Student: The target is a bacterial RsbT co-antagonist protein RsbRD N-terminal domain-containing protein.

Target sequence: MRLNSLLADKKASILGKWFDIIIESYPPDTSNFLKNQGSRFANPIGSTISQGIEDIFDELLRGPNPLQAEGKTSQFLDNIVRIRAVQDFTPSQALSFIFPLKRIIREELTVEIAGSRFSDEILAFESAIDNLALSAFDIYIKCREQIYEIKANESKSMTFRLLQMANLINDNNGHGPDSKENNNLKIKRGEVKK

Starting minibinder: SFLLLFLALFALALRILESGDDDDDDELEKEMEKFEKELDEMADDYEKEIEEDGDEDEEQEFKFAEQGFLLAKLQLQEKRQ

Predicted structure:
Amino acid sequence: MRLNSLLADKKASILGKWFDIIIESYPPDTSNFLKNQGSRFANPIGSTISQGIEDIFDELLRGPNPLQAEGKTSQFLDNIVRIRAVQDFTPSQALSFIFPLKRIIREELTVEIAGSRFSDEILAFESAIDNLALSAFDIYIKCREQIYEIKANESKSMTFRLLQMANLINDNNGHGPDSKENNNLKIKRGEVKK
Amino acid sequence: SFLLLFLALFALALRILESGDDDDDDELEKEMEKFEKELDEMADDYEKEIEEDGDEDEEQEFKFAEQGFLLAKLQLQEKRQ
Repeated sequence: MRLNSLLADKKASILGKWFDIIIESYPPDTSNFLKNQGSRFANPIGSTISQGIEDIFDELLRGPNPLQAEGKTSQFLDNIVRIRAVQDFTPSQALSFIFPLKRIIREELTVEIAGSRFSDEILAFESAIDNLALSAFDIYIKCREQIYEIKANESKSMTFRLLQMANLINDNNGHGPDSKENNNLKIKRGEVKK
Repeated sequence: SFLLLFLALFALALRILESGDDDDDDELEKEMEKFEKELDEMADDYEKEIEEDGDEDEEQEFKFAEQGFLLAKLQLQEKRQ
């Protein structure tokens, strides 16, 4: 019997435990809400996590390193990581949801893997999970870069409006707030008078 | 109240992600502006309540609403690239 057949037989138990660990990273009231709501309308976060980990697990079962070549698992992973990137987690907290899968698998298969049975197959599967974590880190960094860019652009827009309201940048420019050089007169003025 | 706003904003973000969109972007931006105003108004009201008698559950719900709005912005920005 192959390891993937054993994992497929235990899929529901593994995913249930994995989902619970992910949800337990949230405050208790949020955790209870995310566990107990089934529809996408009522529970978009829980639904996205539940569907995403199922799709990731199914791709892991299909063979070595499908994650790097396909982009499908990258999309499933991206959906979860984006949610966690906007939430109040440290980077390690946001990404740590991946590693418990290795422990869950070993716990579920304790008897079946005794005596070094399936040793090479388990190492390969855990290597795929490690690659998943590296991909999640790449996704997380891109998400955080985009979030910082959004916040920086909002700050520039607010500063530009405040300067307009205070009549400190008037007309003539009209090209936007992120200009390299807004006011040529400012340079000359700073040199002439004091 | 912030929890309901958070759920609505997250559902909007999912709609943006799943949208094939040809010119739906203008509709989505109008919805984003409406939610942004709602969030700003609730934040102003919330800051007044903190000074009087702050509620930790309401603070957490406000953070969730901000996170949902940020997620919607992130999805819309990526769609336009």

Tutor: Every structure and binding outcome here is computed, not measured.

Student: What does Leu14Phe + Gln67Met do? Binder Leu14 grazes target Arg40, Pro44 and Thr48, while Gln67 rests against target Val86 and Gln87.

Tutor: The predicted effect is negative. No reliable binding pose emerges, and neither substitution can be blamed separately.

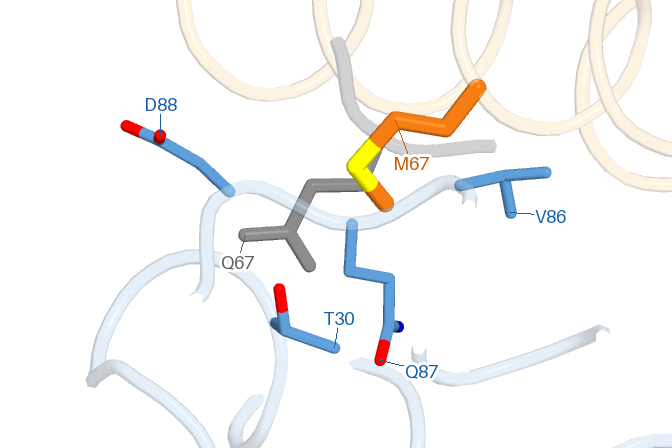
Gln67Met near target Val86 and Gln87, with old side chains gray, new ones orange and target residues blue. Each close-up shows one of several predicted models, with close polar atoms joined by dashes; the text counts only contacts that most of the models share.

Student: What about Leu14Glu alone, at that same lightly touching position?

Tutor: It is predicted to be deleterious. Any attraction to target Arg40 is apparently not enough, though the pose is too uncertain to show why.

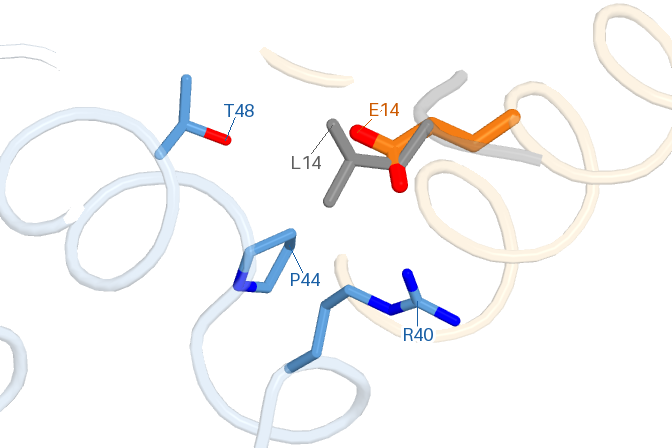
Leu14Glu beside target Arg40, Pro44 and Thr48.

Student: And Phe64Leu + Leu74Asn? Binder Phe64 meets target Thr30, and Leu74 lies against target Gln146, Ile147 and Ile150.

Tutor: The predicted effect is negative, with no dependable pose. Shrinking one hydrophobic side chain and making another polar probably sacrifices packing.

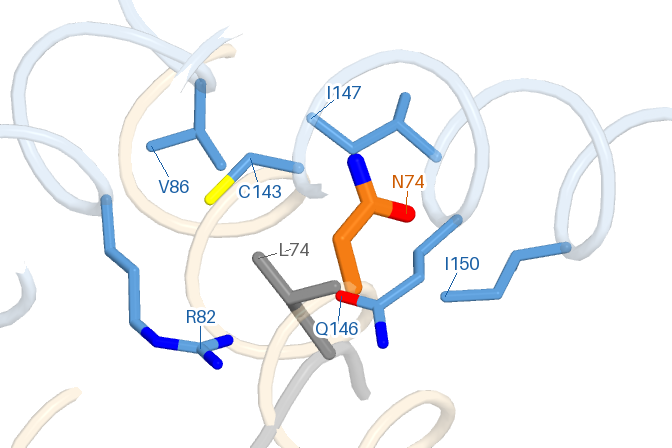
Leu74Asn, overlaid on the earlier pose, near target Gln146, Ile147 and Ile150.

Student: How does Leu14Lys fare, replacing the leucine that brushes target Arg40, Pro44 and Thr48?

Tutor: It is predicted to be strongly beneficial, giving the best design so far. Yet Lys14 holds no steady contact with the target, so the contacts leave the gain unexplained.

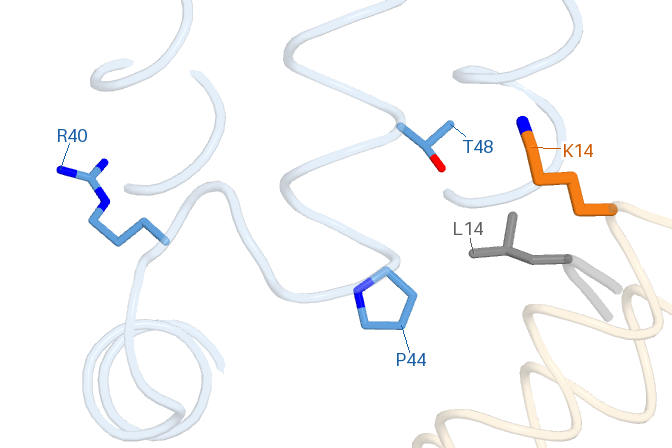
Leu14Lys beside target Arg40, Pro44 and Thr48.

Student: Building on Lys14, what of Leu3Asn + Asp57Met + Gln81Arg? Binder Leu3 and Asp57 have no stable target partner, and Gln81, in a loop, skims target Gln146.

Tutor: The predicted effect is strongly negative, and the binder's placement becomes uncertain. Such sparse original contacts offer no explanation.

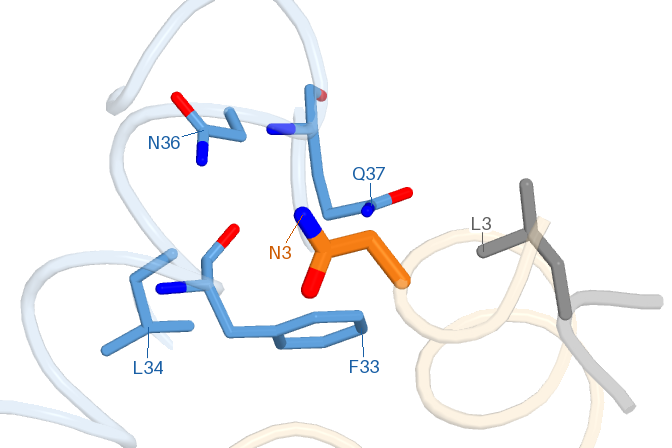
Leu3Asn, overlaid on the earlier pose, near target Phe33 and Leu34.

Student: What does Gln67Glu do, where the binder's third helix meets target Val86 and Gln87?

Tutor: It is predicted to be strongly deleterious, leaving no trustworthy pose. A negative charge near target Asp88 might be costly in this particular design, but that is a guess.

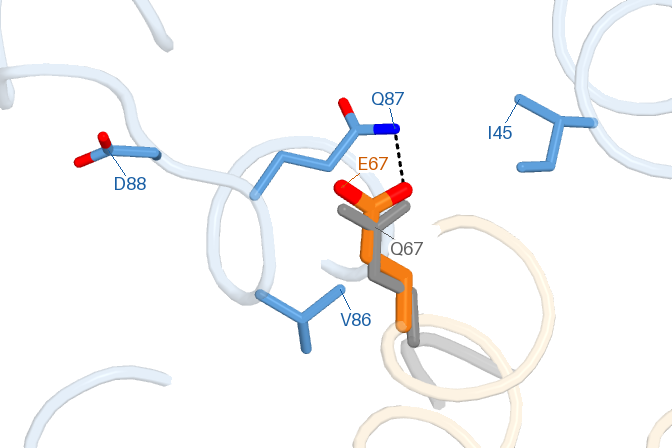
Gln67Glu near target Val86, Gln87 and Asp88.

Student: And Gln60Val + Phe64His + Gln81Asn? Binder Gln60 grazes target Thr30, Phe64 leans on it, and Gln81 skims target Gln146.

Tutor: Here the predicted effect is strongly negative, without a convincing pose. Histidine is smaller and more polar than phenylalanine, which could weaken packing, but this step doesn't isolate it.

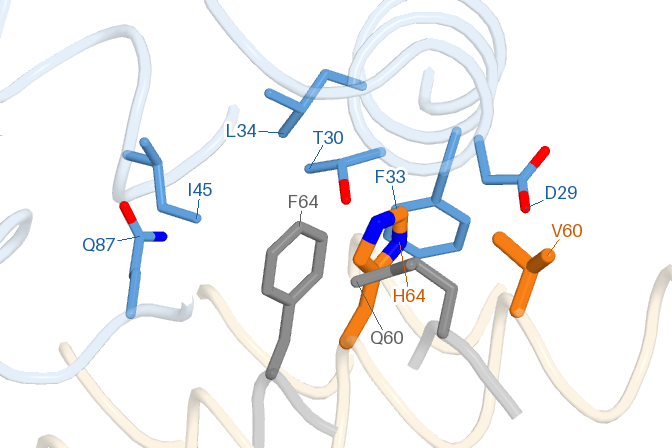
Phe64His and Gln60Val, overlaid on the earlier pose, near target Asp29, Thr30 and Phe33.

Student: What about Leu7Gln + Gln67Glu? Binder Leu7, in the first helix, now only brushes target Pro44, and Gln67 sits against target Val86 and Gln87.

Tutor: The pair is predicted to be beneficial and joins Lys14 in the best design so far. Gln7 packs against target Ala42 and hydrogen-bonds to its backbone. Glu67 keeps the old packing and adds a hydrogen bond to target Gln87, while binder Leu74 loses target Ile147.

Since Glu67 alone fared badly, Gln7 makes the difference. Its amide can pair with an exposed loop backbone as leucine's side chain cannot, perhaps settling the binder where Glu67 fits.

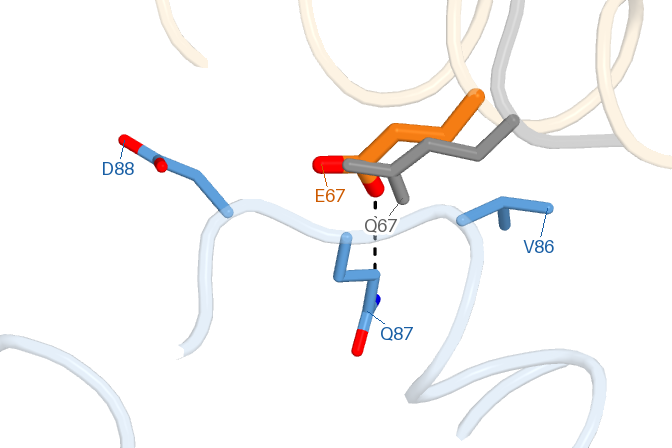
Gln67Glu beside target Val86, Gln87 and Asp88.

Student: From there, what does Phe10Thr + Ala11Tyr do? Binder Phe10 nestles against target Pro44, Ile45 and Ile83, while Ala11 has no steady partner.

Tutor: The predicted effect is strongly negative, and no clear pose remains. Threonine probably cannot cover that hydrophobic patch, although a bulky Tyr11 could also crowd the interface.

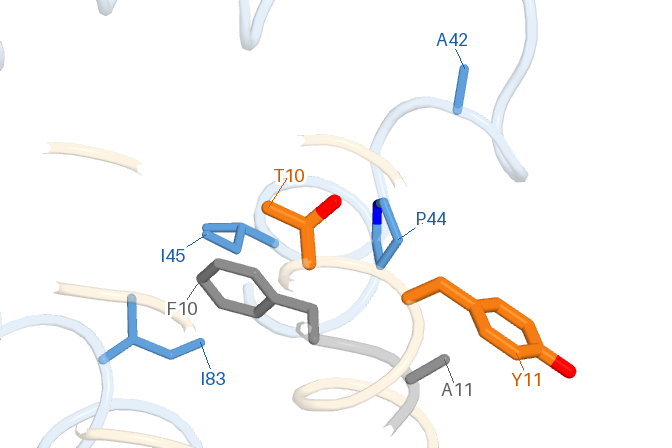
Phe10Thr and Ala11Tyr near target Ala42, Pro44, Ile45 and Ile83.

Student: And Phe6Ile + Glu36Arg? Binder Phe6 touches target Phe33, Pro44 and Ile45, and Glu36, in the second helix, makes no lasting target contact.

Tutor: This is predicted to be neutral, and is not kept. Ile6 retains only Pro44, and Arg36 finds no partner. Binder Gln7 stops packing on target Ala42, and binder Lys63 loses its salt bridge to target Asp88. Binder Leu70 shifts from target Ile147 to Ile150, and binder Gln75 meets target Arg82, so gains may offset losses.

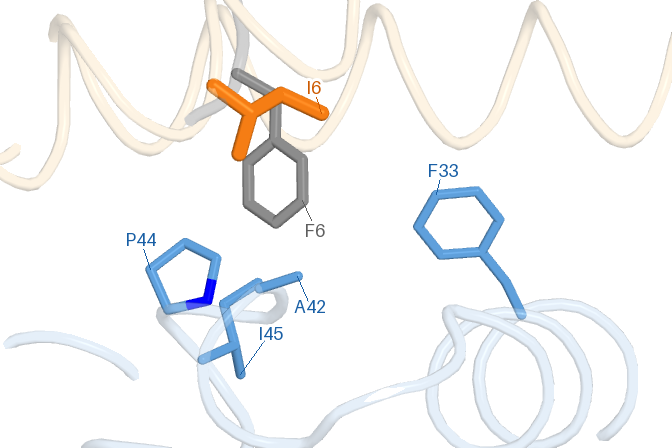
Phe6Ile near target Phe33, Pro44 and Ile45.

Student: What of Glu36Thr + Ala43Asp? Binder Glu36 has no regular partner, and Ala43 just reaches target Arg189.

Tutor: They are predicted to be strongly deleterious. The pose is unreliable, and the old contacts don't account for the drop.

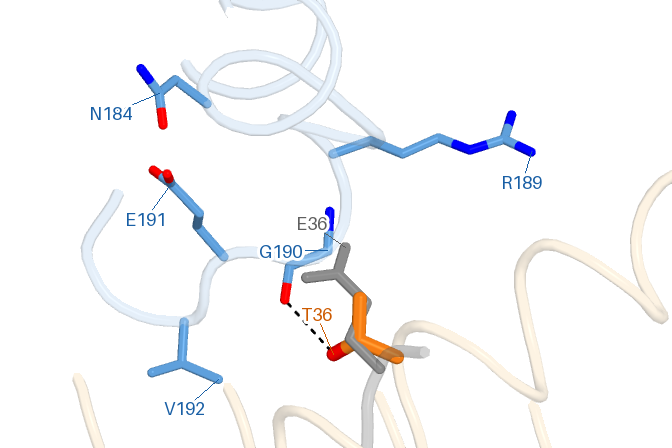
Glu36Thr near target Asn184, Arg189 and Glu191.

Student: How about Phe64Leu by itself? The binder's ring now contacts target Thr30, Phe33, Leu34 and Ile45.

Tutor: The predicted effect is negative. Leu64 keeps only Phe33, and although binder Leu74 regains target Ile147, that doesn't compensate. This largely hydrophobic patch seems to need the breadth of an aromatic ring.

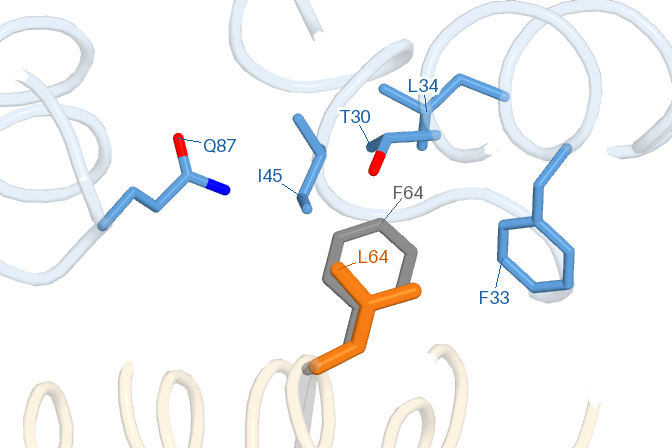
Phe64Leu among target Thr30, Phe33, Leu34 and Ile45.

Student: And Glu31Arg + Lys37Ala + Asp40Asn, in the binder's second helix? Glu31 has no steady target partner, Lys37 grazes target Lys186, and Asp40 grazes target Lys186 and Arg189.

Tutor: The set is predicted to be strongly deleterious, with no credible pose. Altered charge might disturb the helix or its attraction to the target's basic tail, but contacts this faint settle nothing.

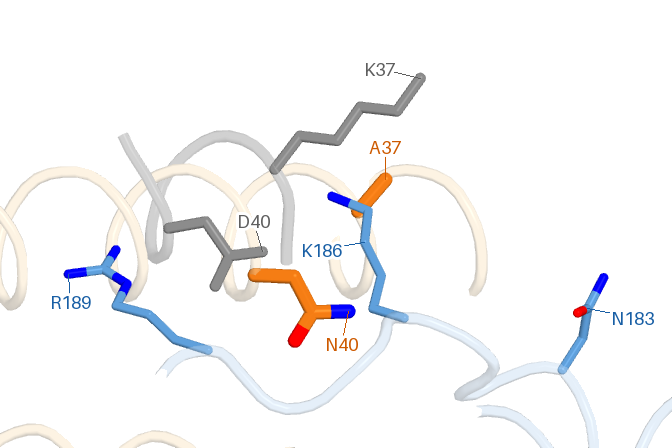
Asp40Asn and Lys37Ala near target Asn183, Lys186 and Arg189.

Student: What does Phe6Leu + Glu66Lys do? Binder Phe6 lies on target Phe33, Pro44 and Ile45, and Glu66 brushes target Arg189.

Tutor: The predicted effect is strongly negative. Neither new residue holds a target contact. Binder Gln7 and Phe10 lose packing on target Ala42 and Ile83 respectively, and the Lys63 salt bridge goes. Binder Leu74 gains target Arg82 and Ile147, but binder Glu78 nears target Asp78, a like charge. Since Ile6 was tolerated in its pairing, losing the ring may not be the whole cause.

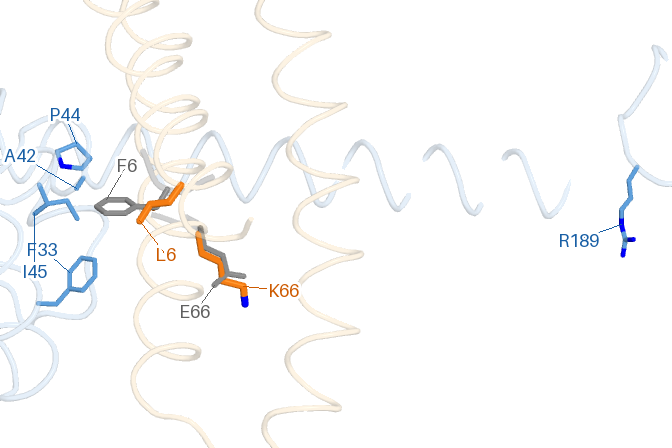
Phe6Leu and Glu66Lys near target Phe33, Pro44, Ile45 and Arg189.

Student: What about Lys14Phe + Glu56Pro + Gln60Val? Binder Lys14 has no steady partner, Glu56 sits near the like-charged target Asp29, and Gln60 packs against and hydrogen-bonds to target Thr30.

Tutor: Together they are predicted to be beneficial, making the best design so far. Phe14 settles on target Pro44, Pro56 only grazes Asp29, and Val60 packs against Asp29, Thr30 and Phe33. Added packing and less repulsion plausibly outweigh the lost Gln60 hydrogen bond and Lys63 salt bridge. Phe14 and Val60 each appeared in an unfavorable combination earlier, so context may matter, and no single substitution earns the credit.

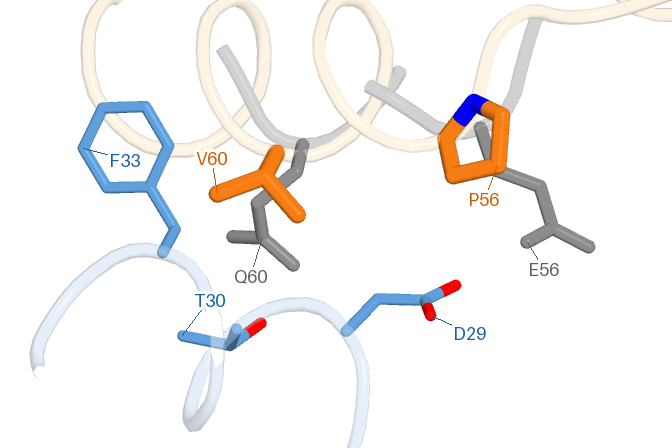
Gln60Val and Glu56Pro beside target Asp29, Thr30 and Phe33.

Student: On that design, what does Ala8Ser + Phe69Leu do? Neither binder residue steadily touches the target.

Tutor: The predicted effect is positive, and both are kept. Ser8 just brushes target Phe41, and Leu69 makes no steady contact. Elsewhere, binder Ala11 packs against Phe41 and binder Glu18 forms a salt bridge with target Arg40. Against that, binder Val60 and Glu61 lose target Phe33, binder Gln75 loses a hydrogen bond to target Arg82, and binder Glu36 nears the like-charged target Glu154. The benefit may be indirect, through a better seating of the first helix.

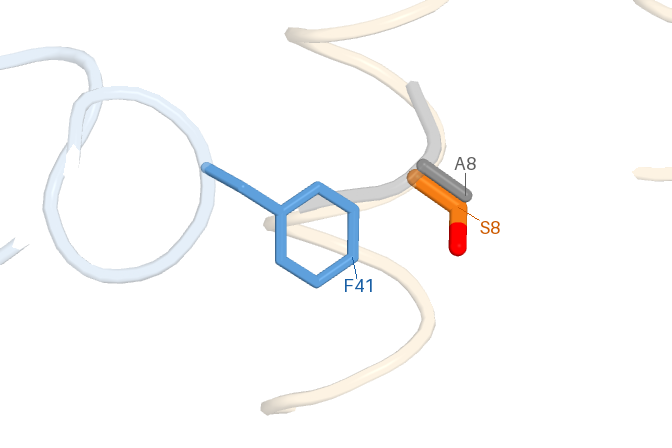
Ala8Ser beside target Phe41.

Student: Which design comes out best overall?

Tutor: That one, with Leu7Gln + Ala8Ser + Leu14Phe + Glu56Pro + Gln60Val + Gln67Glu + Phe69Leu. It is predicted to be far better than the start, with a confidently modelled interface.

Final sequence: SFLLLFQSLFALAFRILESGDDDDDDELEKEMEKFEKELDEMADDYEKEIEEDGDPDEEVEFKFAEEGLLLAKLQLQEKRQ

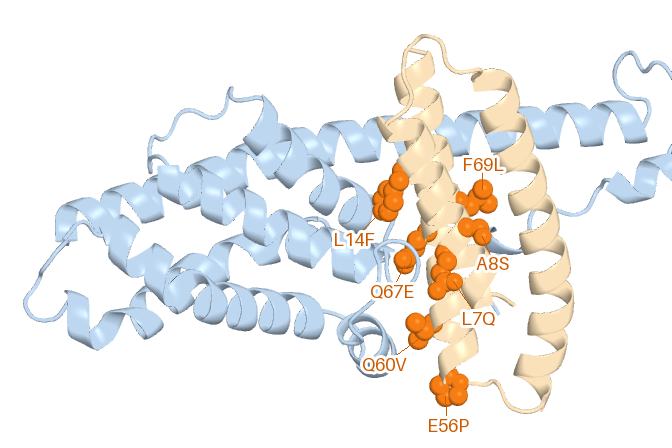
The final complex, with the target pale blue, the binder pale orange and side chains that differ from the start as orange spheres.

Student: So what does this target want from a binder?

Tutor: The predictions favor hydrophobic packing from the first and third helices, edged with polar contacts. Binder Phe6, Phe10 and Phe64 cover the patch formed by target Phe33, Leu34, Pro44, Ile45 and Ile83, with the clearest case for a ring at position 64. Binder Leu70, Leu71 and Leu74 cover the surface around target Val86 and Ile147, while Phe14 and Val60 extend the packing.

At the edges, they favor binder Gln7 bonding to the target's Ala42 backbone and, in its company, Glu67 bonding to target Gln87. Binder Glu18, Lys73 and Glu78 supply opposite charges for target Arg40, Glu154 and Arg82.

They disfavor shrinking Phe64, placing glutamate at 14, and introducing Glu67 without Gln7. Combinations putting polar residues at 10 or 74 also fare poorly, as do several that alter the second helix, even though it hardly touches the target.